Target, a MoaD/ThiS family protein from Nitrososphaerota: MITLKLLGSIKKYCGKESIIVHEKEIMISSIFSILYQNMSNSKHIDTENLLILINGVDLSISGNGKKIKSGDIVTIANLVHGG

Starting binder, a nanobody: EVQLVESGGGLVQPGGSLRLSCTASGMSGPPLVMGWYRQAPGNQRELAATIDAEGTTNYADSVKGRFTISRDKNTVYLQMNSLKPEDTAVYYCHLINFYSASRVRSYWGQGTQVTVSS

Predicted structure:
């Protein structure tokens, strides 16, 4: 299982501290589709400045092709706005 | 610098169709997410549709079954069918992409007006 840890305003928009993804692997871009699917309303999501870490470490600029695997913990946080 | 160029808005009768397009440039590689938001007078901007780099789509309940989002690399399209007066809004092209290691942000188009009225 993959764990998405949600901090700041992302937690507020989703109404959860975490999302469990029951997949062996996902692409990094899929995070946003999962977030949208877990939003309690469709009006607005604050994506203006987000930090994304896998197991507490930074992604590279080429991270669009990076896969997230079962056992990974992904942290998603706003850098400028808080909840 | 990232640029978004929108087209396809206009005036249409109820039941009609419009196709919006938006091309993004100034990035190294495809955006993580592309999509459309809309804002009607007196309302907050709301999500209409998104599509990620894998082709996974998401739609607001109010447009499901009528709108279809699609994507060809850095160009996103919104086919809007069975338009209703309630769809009248400024439609904004939107994308999410990396701007540095581990950091992503949103980019917005200037907006295109869609008006549905008889």
């Amino acid at each position: 299982m993959i764990t998405l840890k949600l901090l700041g305003s992302i937690k507020k928009y989703c109404g959860k501290e975490s999302i469990i993804v029951h997949e062996k692997e996902i692409m990094i871009s899929s995070i946003f589709s999962i977030l949208y699917q877990n939003m309690s309303n469709s009006k607005h999501i604050d994506t203006e400045n987000l930090l994304i870490l896998i197991n507490g470490v930074d992604l590279s600029i080429s991270g669009n092709g990076k896969k997230i695997k079962s056992g990974d913990i992904v942290t998603i946080a706003n850098l400028v706005h808080g909840g | 610098e990232v640029q978004l160029v929108e087209s396809g808005g206009g005036l249409v009768q109820p039941g009609g169709s419009l196709r919006l397009s938006c091309t993004a440039s100034g990035m190294s590689g495809p955006p993580l997410v592309m999509g459309w938001y809309r804002q009607a007078p007196g309302n907050q901007r709301e999500l209409a549709a998104t599509i990620d780099a894998e082709g996974t789509t998401n739609y607001a309940d109010s447009v499901k079954g009528r709108f279809t989002i699609s994507r060809d690399k850095n160009t996103v399209y919104l086919q809007m069918n069975s338009l209703k007066p309630e769809d009248t809004a400024v439609y904004y092209c939107h994308l999410i992409n990396f701007y540095s290691a581990s950091r992503v942000r949103s980019y917005w188009g200037q907006g295109t007006q869609v008006t549905v009225s008889s």

Numbering is sequential along each chain, with no antibody scheme applied. Every structure and binding outcome here came from prediction, and nothing was measured.

The site had two main parts. The binder's CDR1, CDR2 and nearby framework lay against a target helix bearing Ser29, Phe32, Ser33 and Tyr36. CDR3 ran along the neighbouring target strand, with binder Ser102, Val104 and Ser106 making backbone hydrogen bonds to target Ile52, Leu50 and Thr47, respectively. All substitutions were in the binder, and each design was built on and compared with the current lead, initially the starting nanobody.

## Design 1: positions 101 and 102

With tyrosine in place of Ala101 and threonine in place of Ser102, computed binding fell sharply. Ala101 had made no steady contact, whereas Ser102 had hydrogen-bonded to the backbone of target Ile52 and Leu59. An extra methyl might crowd that spot, but no reliable pose emerged to separate its effect from the tyrosine's.

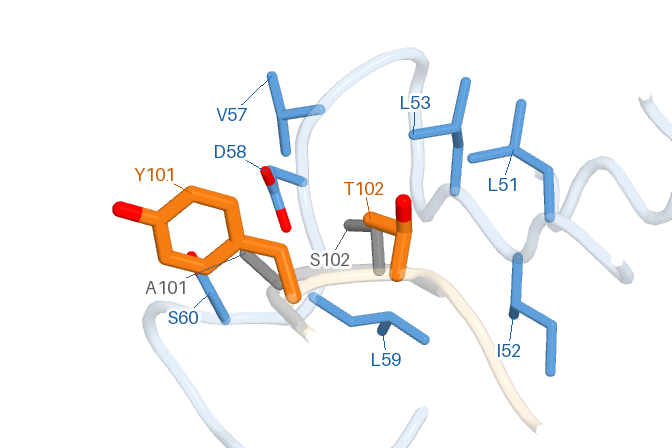
Tyr101 and Thr102 near target Ile52, Asp58 and Leu59, with old side chains gray, new ones orange and target residues blue. Only one of the repeated predictions is pictured each time, with dashes for its possible hydrogen bonds; the text goes by what most predictions agree on, which may be fewer bonds.

## Design 2: positions 32 and 104

Isoleucine in place of Leu32 and histidine in place of Val104 greatly decreased predicted affinity. Leu32 had rested on target Ser29 and Phe32, and Val104 among target Phe32, Leu50 and Ile52. The new pose was uncertain, but a larger, polar ring seems ill suited to that hydrophobic cluster.

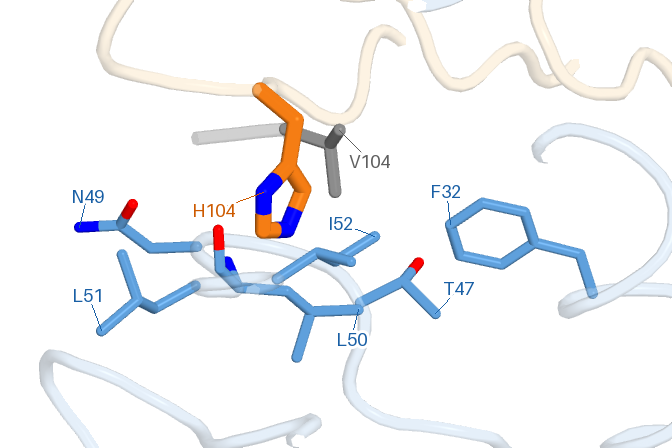
His104 overlaid on the earlier pose, near target Phe32, Leu50 and Ile52.

## Design 3: positions 32 and 58

Tyrosine in place of both Leu32 and Asn58 sent computed binding far down. Both original residues had met the target helix, Asn58 at Tyr36. Either ring may have been too bulky there, though the complex could not be modelled with confidence.

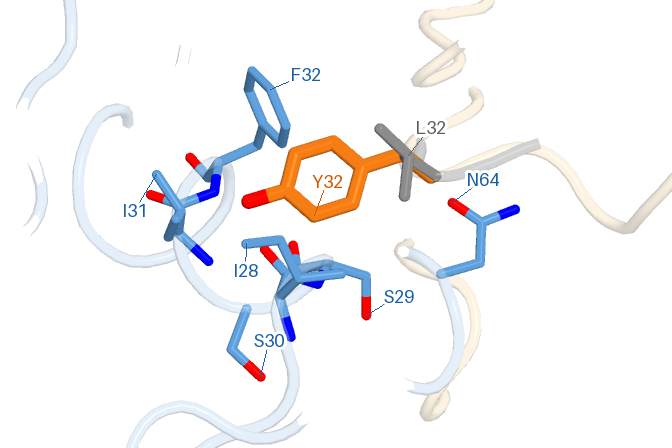
Tyr32 superimposed on the earlier pose, beside target Ser29, Phe32 and Asn64.

## Design 4: positions 101 and 103

Predicted affinity increased with valine in place of Ala101 and lysine in place of Arg103. Valine reached target Asp58 and Ile61, where alanine had touched nothing steadily, while lysine kept arginine's contact with target Leu79. The added packing plausibly outweighed the packing lost between binder Tyr99 and target Asn49, and between binder Val104 and target Phe32. This became the current lead.

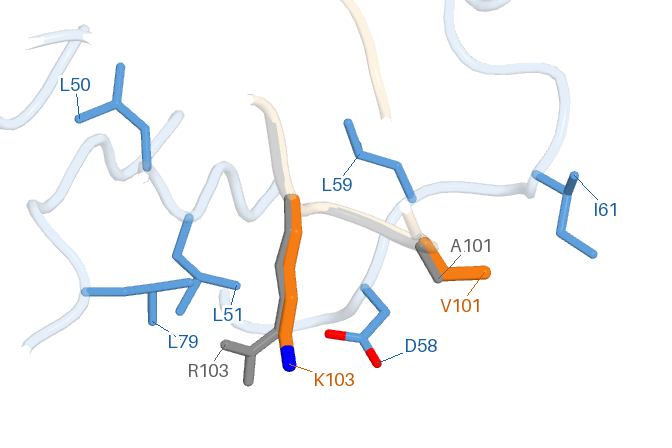
Val101 and Lys103 with target Asp58, Ile61 and Leu79.

## Design 5: positions 28 and 33

Proline in place of Ser28 and asparagine in place of Val33 left computed binding about level. Neither residue at 28 held a target contact, and asparagine lay against target Phe32 as valine had. Binder Glu54 gained a hydrogen bond to target Ser29, but the pair was not kept.

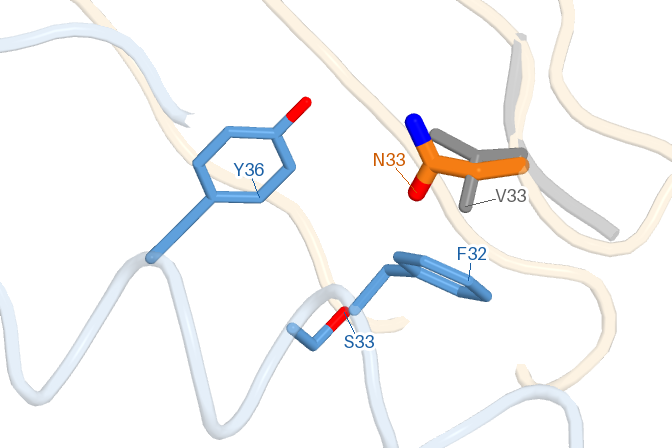
Asn33 beside target Phe32, Ser33 and Tyr36.

## Design 6: positions 32 and 54

Phenylalanine in place of Leu32, with aspartate in place of Glu54, caused a large decrease in predicted affinity. In the lead, Leu32 sat among target Ser29, Phe32 and Asn64, and Glu54 lay on target Met27. Crowding at the first site or lost reach at the second could be responsible; the pose was too uncertain to tell.

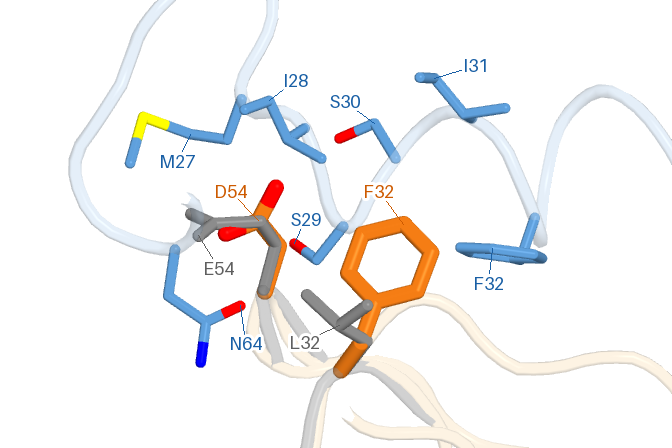
Phe32 and Asp54 laid onto the earlier pose, near target Met27, Ser29 and Asn64.

## Design 7: positions 58 and 103

Computed binding hardly moved with valine in place of Asn58 and arginine in place of Lys103. Valine extended the contact with target Tyr36 to Ser33 and Gln37, and arginine stayed on target Leu79. Elsewhere, binder Tyr37 gained a hydrogen bond to target Tyr36, while binder Phe98 left target Ile28. The broader contact brought no net benefit, and the lead stood.

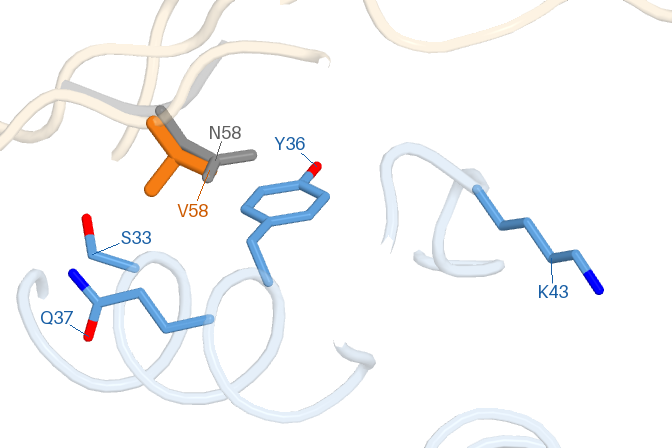
Val58 against target Ser33, Tyr36 and Gln37.

## Design 8: positions 96 and 104

Tryptophan in place of Ile96 and serine in place of Val104 drove computed binding steeply down. Tryptophan stayed on target Phe32 but traded Thr47 for Leu50 and Ile52, the target residues valine had covered. Serine added hydrogen bonds to the strand but lost that packing. Binder Leu32, Thr50 and Asp52 each lost a helix contact, and although others formed, this suggests that the rebuilt core displaced the binder.

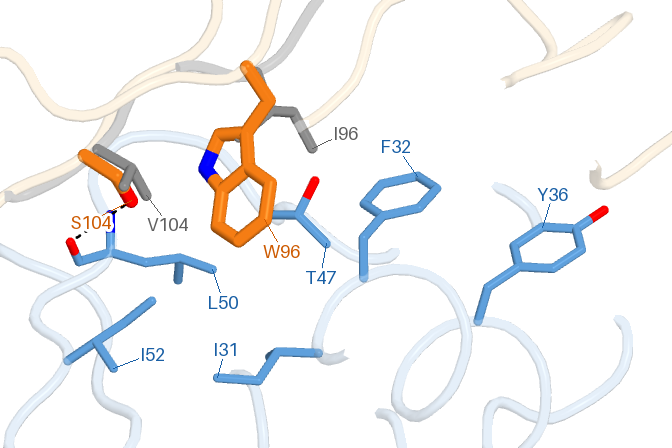
Trp96 and Ser104 among target Phe32, Leu50 and Ile52.

## Design 9: positions 54 and 99

Predicted affinity was much lower with asparagine in place of Glu54 and leucine in place of Tyr99. Leucine could not supply a side-chain hydrogen bond to target Asn49, Tyr99's partner, and asparagine offered less reach toward target Met27 and no charge. With no dependable pose, both explanations remained conjecture.

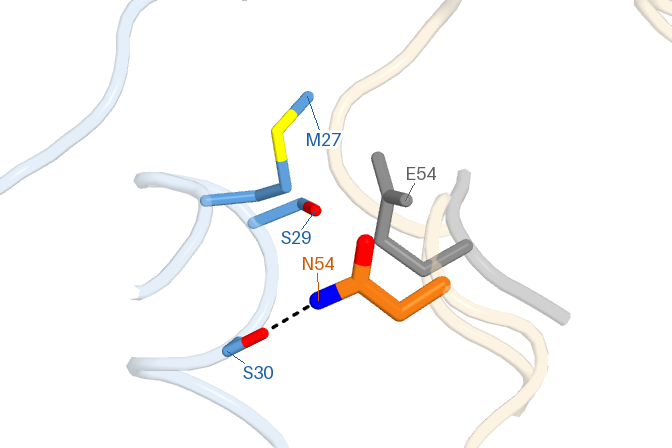
Asn54 near target Met27, Ser29 and Ser30.

## Design 10: positions 52 and 105

Glutamine in place of Asp52 and tyrosine in place of Arg105 lowered computed binding severely, leaving the pose unresolved. Asp52 had hydrogen-bonded to target Ser33, whereas Arg105 only grazed target Thr47, Glu48 and Asn49. The longer, neutral glutamine may have missed the serine, though the tyrosine could also have contributed.

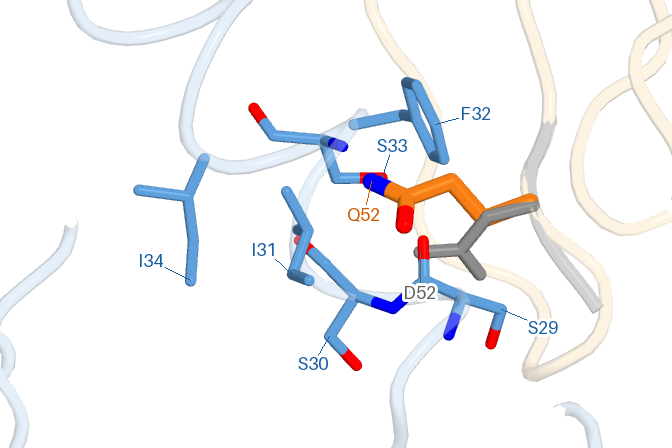
Gln52 overlaid on the earlier pose, beside target Ser29 and Ser33.

## Design 11: positions 54 and 103

With aspartate in place of Glu54 and arginine in place of Lys103, predicted affinity decreased greatly. The new residues still touched target Met27 and Leu79, respectively, so local contacts did not explain it. Farther off, binder Val104 exchanged target Ile52 for Phe32, and binder Ser106 loosened its hold on target Thr47 and Glu48. Since arginine had been tolerated in design 7, aspartate was the likelier cause.

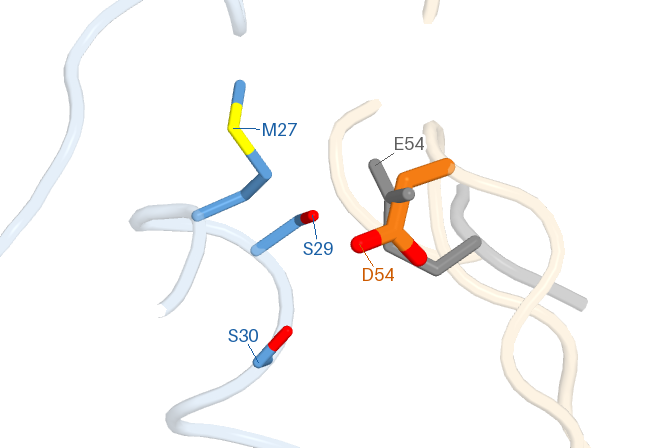
Asp54 with target Met27, Ser29 and Ser30.

## Design 12: positions 54 and 98

Arginine in place of Glu54 and glycine in place of Phe98 produced a steep fall in computed binding, with no trustworthy pose. The first reversed the charge beside target Met27. The second removed a ring that had covered target Ile28, Leu59 and Gly63, and probably made CDR3 more flexible.

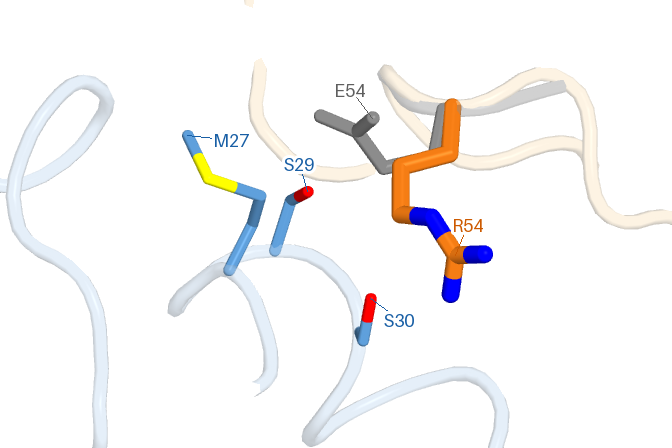
Arg54 superimposed on the earlier pose, near target Met27 and Ser29.

## Design 13: positions 52 and 99

Computed binding went far down with histidine in place of Asp52 and tryptophan in place of Tyr99. The originals had hydrogen-bonded to target Ser33 and Asn49, respectively. Both replacements can form hydrogen bonds, but their shapes may have misplaced the polar atoms. No convincing complex was predicted.

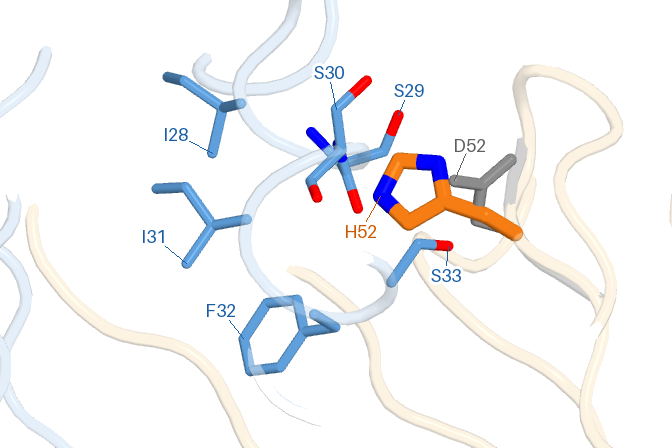
His52 laid onto the earlier pose, near target Ser29, Phe32 and Ser33.

## Design 14: positions 33 and 103

Asparagine in place of Val33 and arginine in place of Lys103 increased predicted affinity. Their own partners, target Phe32 and Leu79, were unchanged. Binder Tyr37 and Glu54 gained hydrogen bonds to target Tyr36 and Ser29, while binder Phe98 lost target Ile28. Each bond had appeared separately without benefit, in designs 7 and 5, so their combination may have mattered. This design became the current lead.

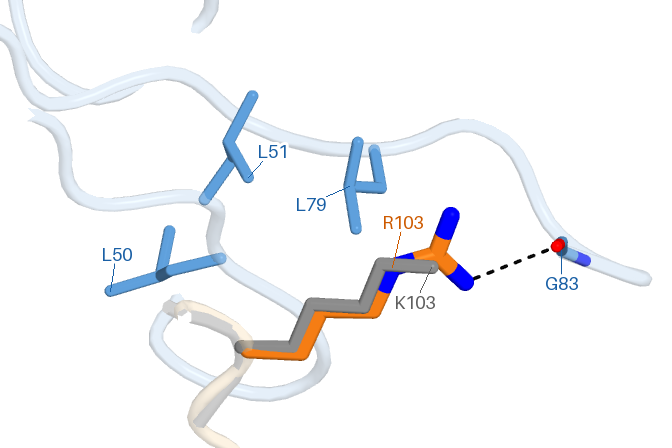
Arg103 beside target Leu51 and Leu79.

## Design 15: positions 102 and 104

Phenylalanine in place of Ser102 and proline in place of Val104 cut predicted affinity drastically, and no pose was secure. Phenylalanine lacks the hydroxyl that serine offered the target backbone, and proline lacks the amide hydrogen used in strand pairing. Together they probably undid the pairing with target Ile52 and Leu50.

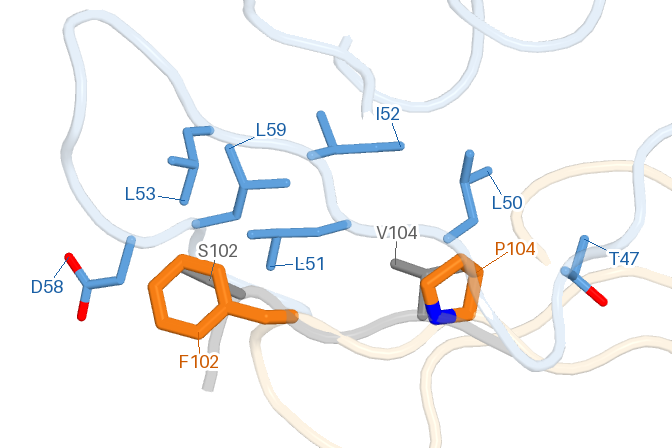
Phe102 and Pro104 along target Leu50, Ile52 and Leu59.

## Design 16: positions 32 and 50

With lysine in place of Leu32 and isoleucine in place of Thr50, computed binding dropped a long way. Lysine brought a charge to leucine's position against target Phe32, and isoleucine added bulk where threonine had met target Tyr36. Either might have disturbed the helix contacts, but the pose was unreliable.

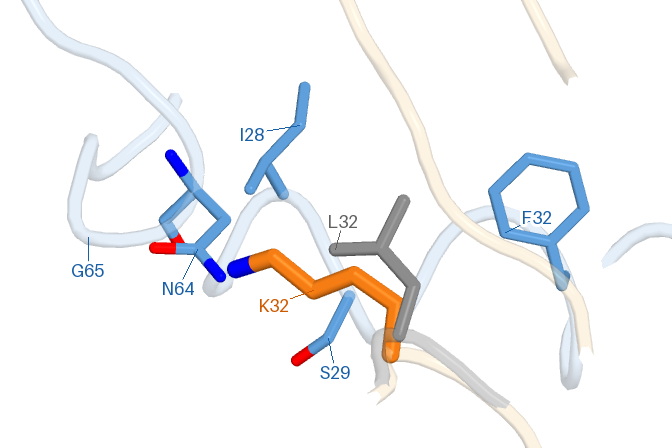
Lys32 overlaid on the earlier pose, near target Ser29, Phe32 and Asn64.

## Design 17: positions 58 and 101

Valine in place of Asn58 and isoleucine in place of Val101 raised computed binding. Val58 again spread from target Tyr36 to Ser33 and Gln37, and binder Thr56 gained a backbone hydrogen bond to target Ser33. Position 101 moved from target Asp58 to Leu59, a more natural partner for an aliphatic side chain. Neither substitution was tested alone, and both passed into the current lead.

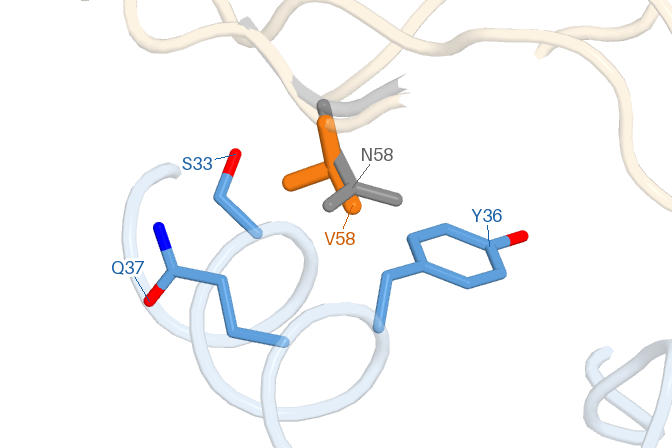
Val58 with target Ser33, Tyr36 and Gln37.

## Design 18: positions 50 and 99

Predicted affinity decreased with methionine in place of Thr50 and tryptophan in place of Tyr99. Methionine kept target Tyr36 and added Ser33, but binder Thr56 lost its bond to that serine. Tryptophan gave up tyrosine's hydrogen bond and packing with target Asn49 and touched the target's terminal Gly83. The new packing apparently did not repay the lost bonds.

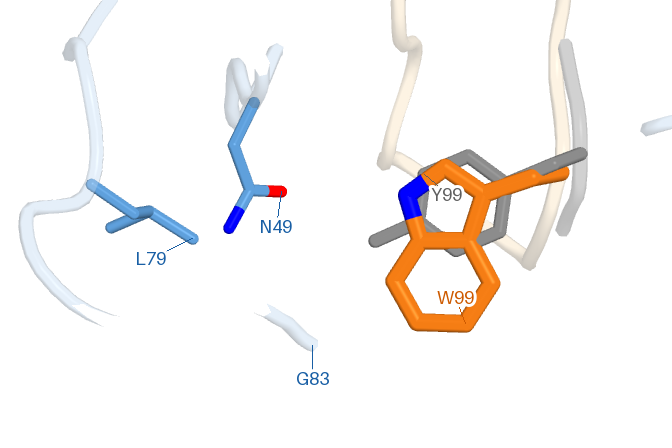
Trp99 near target Asn49, Leu79 and Gly83.

## Design 19: positions 54 and 103

Methionine in place of Glu54 and histidine in place of Arg103 brought computed binding down sharply, without a credible pose. Methionine could not reproduce glutamate's hydrogen bond to target Ser29, and histidine lacked the long aliphatic stem that arginine and lysine could lay on target Leu79. Either loss may have mattered.

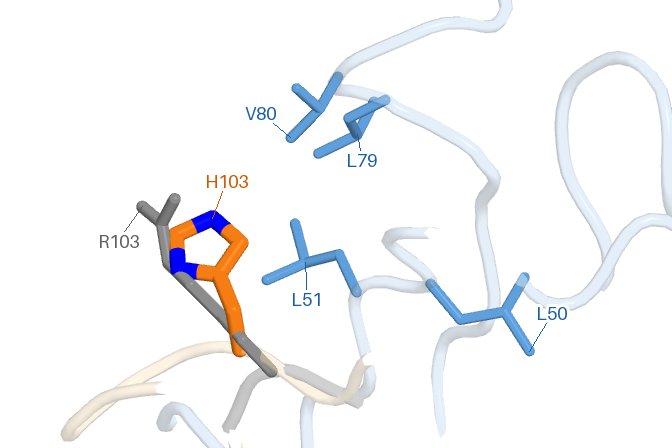
His103 near target Leu51, Leu79 and Val80.

## What the predictions favored

The best was design 17, which differed from the start by Asn33, Val58 and Ile101 and had much higher predicted affinity, with a confidently modelled interface.

Final binder: EVQLVESGGGLVQPGGSLRLSCTASGMSGPPLNMGWYRQAPGNQRELAATIDAEGTTVYADSVKGRFTISRDKNTVYLQMNSLKPEDTAVYYCHLINFYSISRVRSYWGQGTQVTVSS

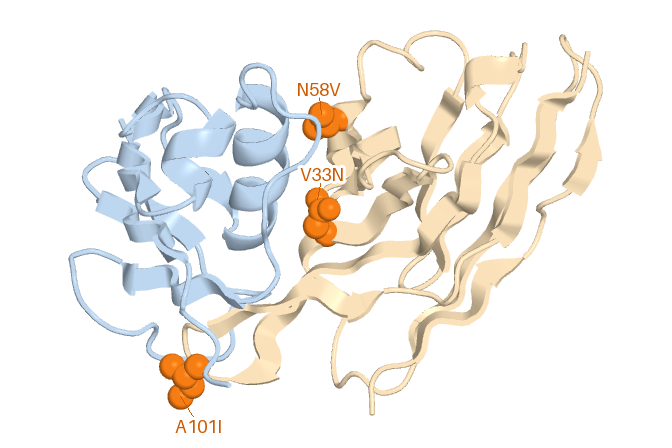
The whole final complex, target pale blue and binder pale orange, with side chains that differ from the start as orange spheres.

Along the target strand, the predictions favored intact backbone pairing through binder Ser102, Val104 and Ser106, with a small hydroxyl at 102. Compact aliphatic residues at binder 32, 96 and 104 suited the surface around target Phe32. Binder Phe98 and Ile101 covered target Leu59, Tyr99 hydrogen-bonded to target Asn49, and a long basic residue at 103 lay on target Leu79.

On the helix, they favored binder Asp52 and Glu54 as partners for target Ser33 and Ser29, with Thr50 and Val58 against target Tyr36, and Asn33 or valine beside target Phe32. The binder framework completed the site, with Tyr37 bonded to target Tyr36, Glu46 and Leu47 holding target Lys43, and Trp108 bonded to target Glu48.

Every design that replaced binder Leu32, Asp52, Glu54, Ser102 or Val104 had far lower computed binding, although the paired substitutions leave individual blame uncertain. The predictions argued against adding bulky rings, removing established hydrogen bonds or putting polar groups in the hydrophobic core, and favored modest aliphatic additions at its edges.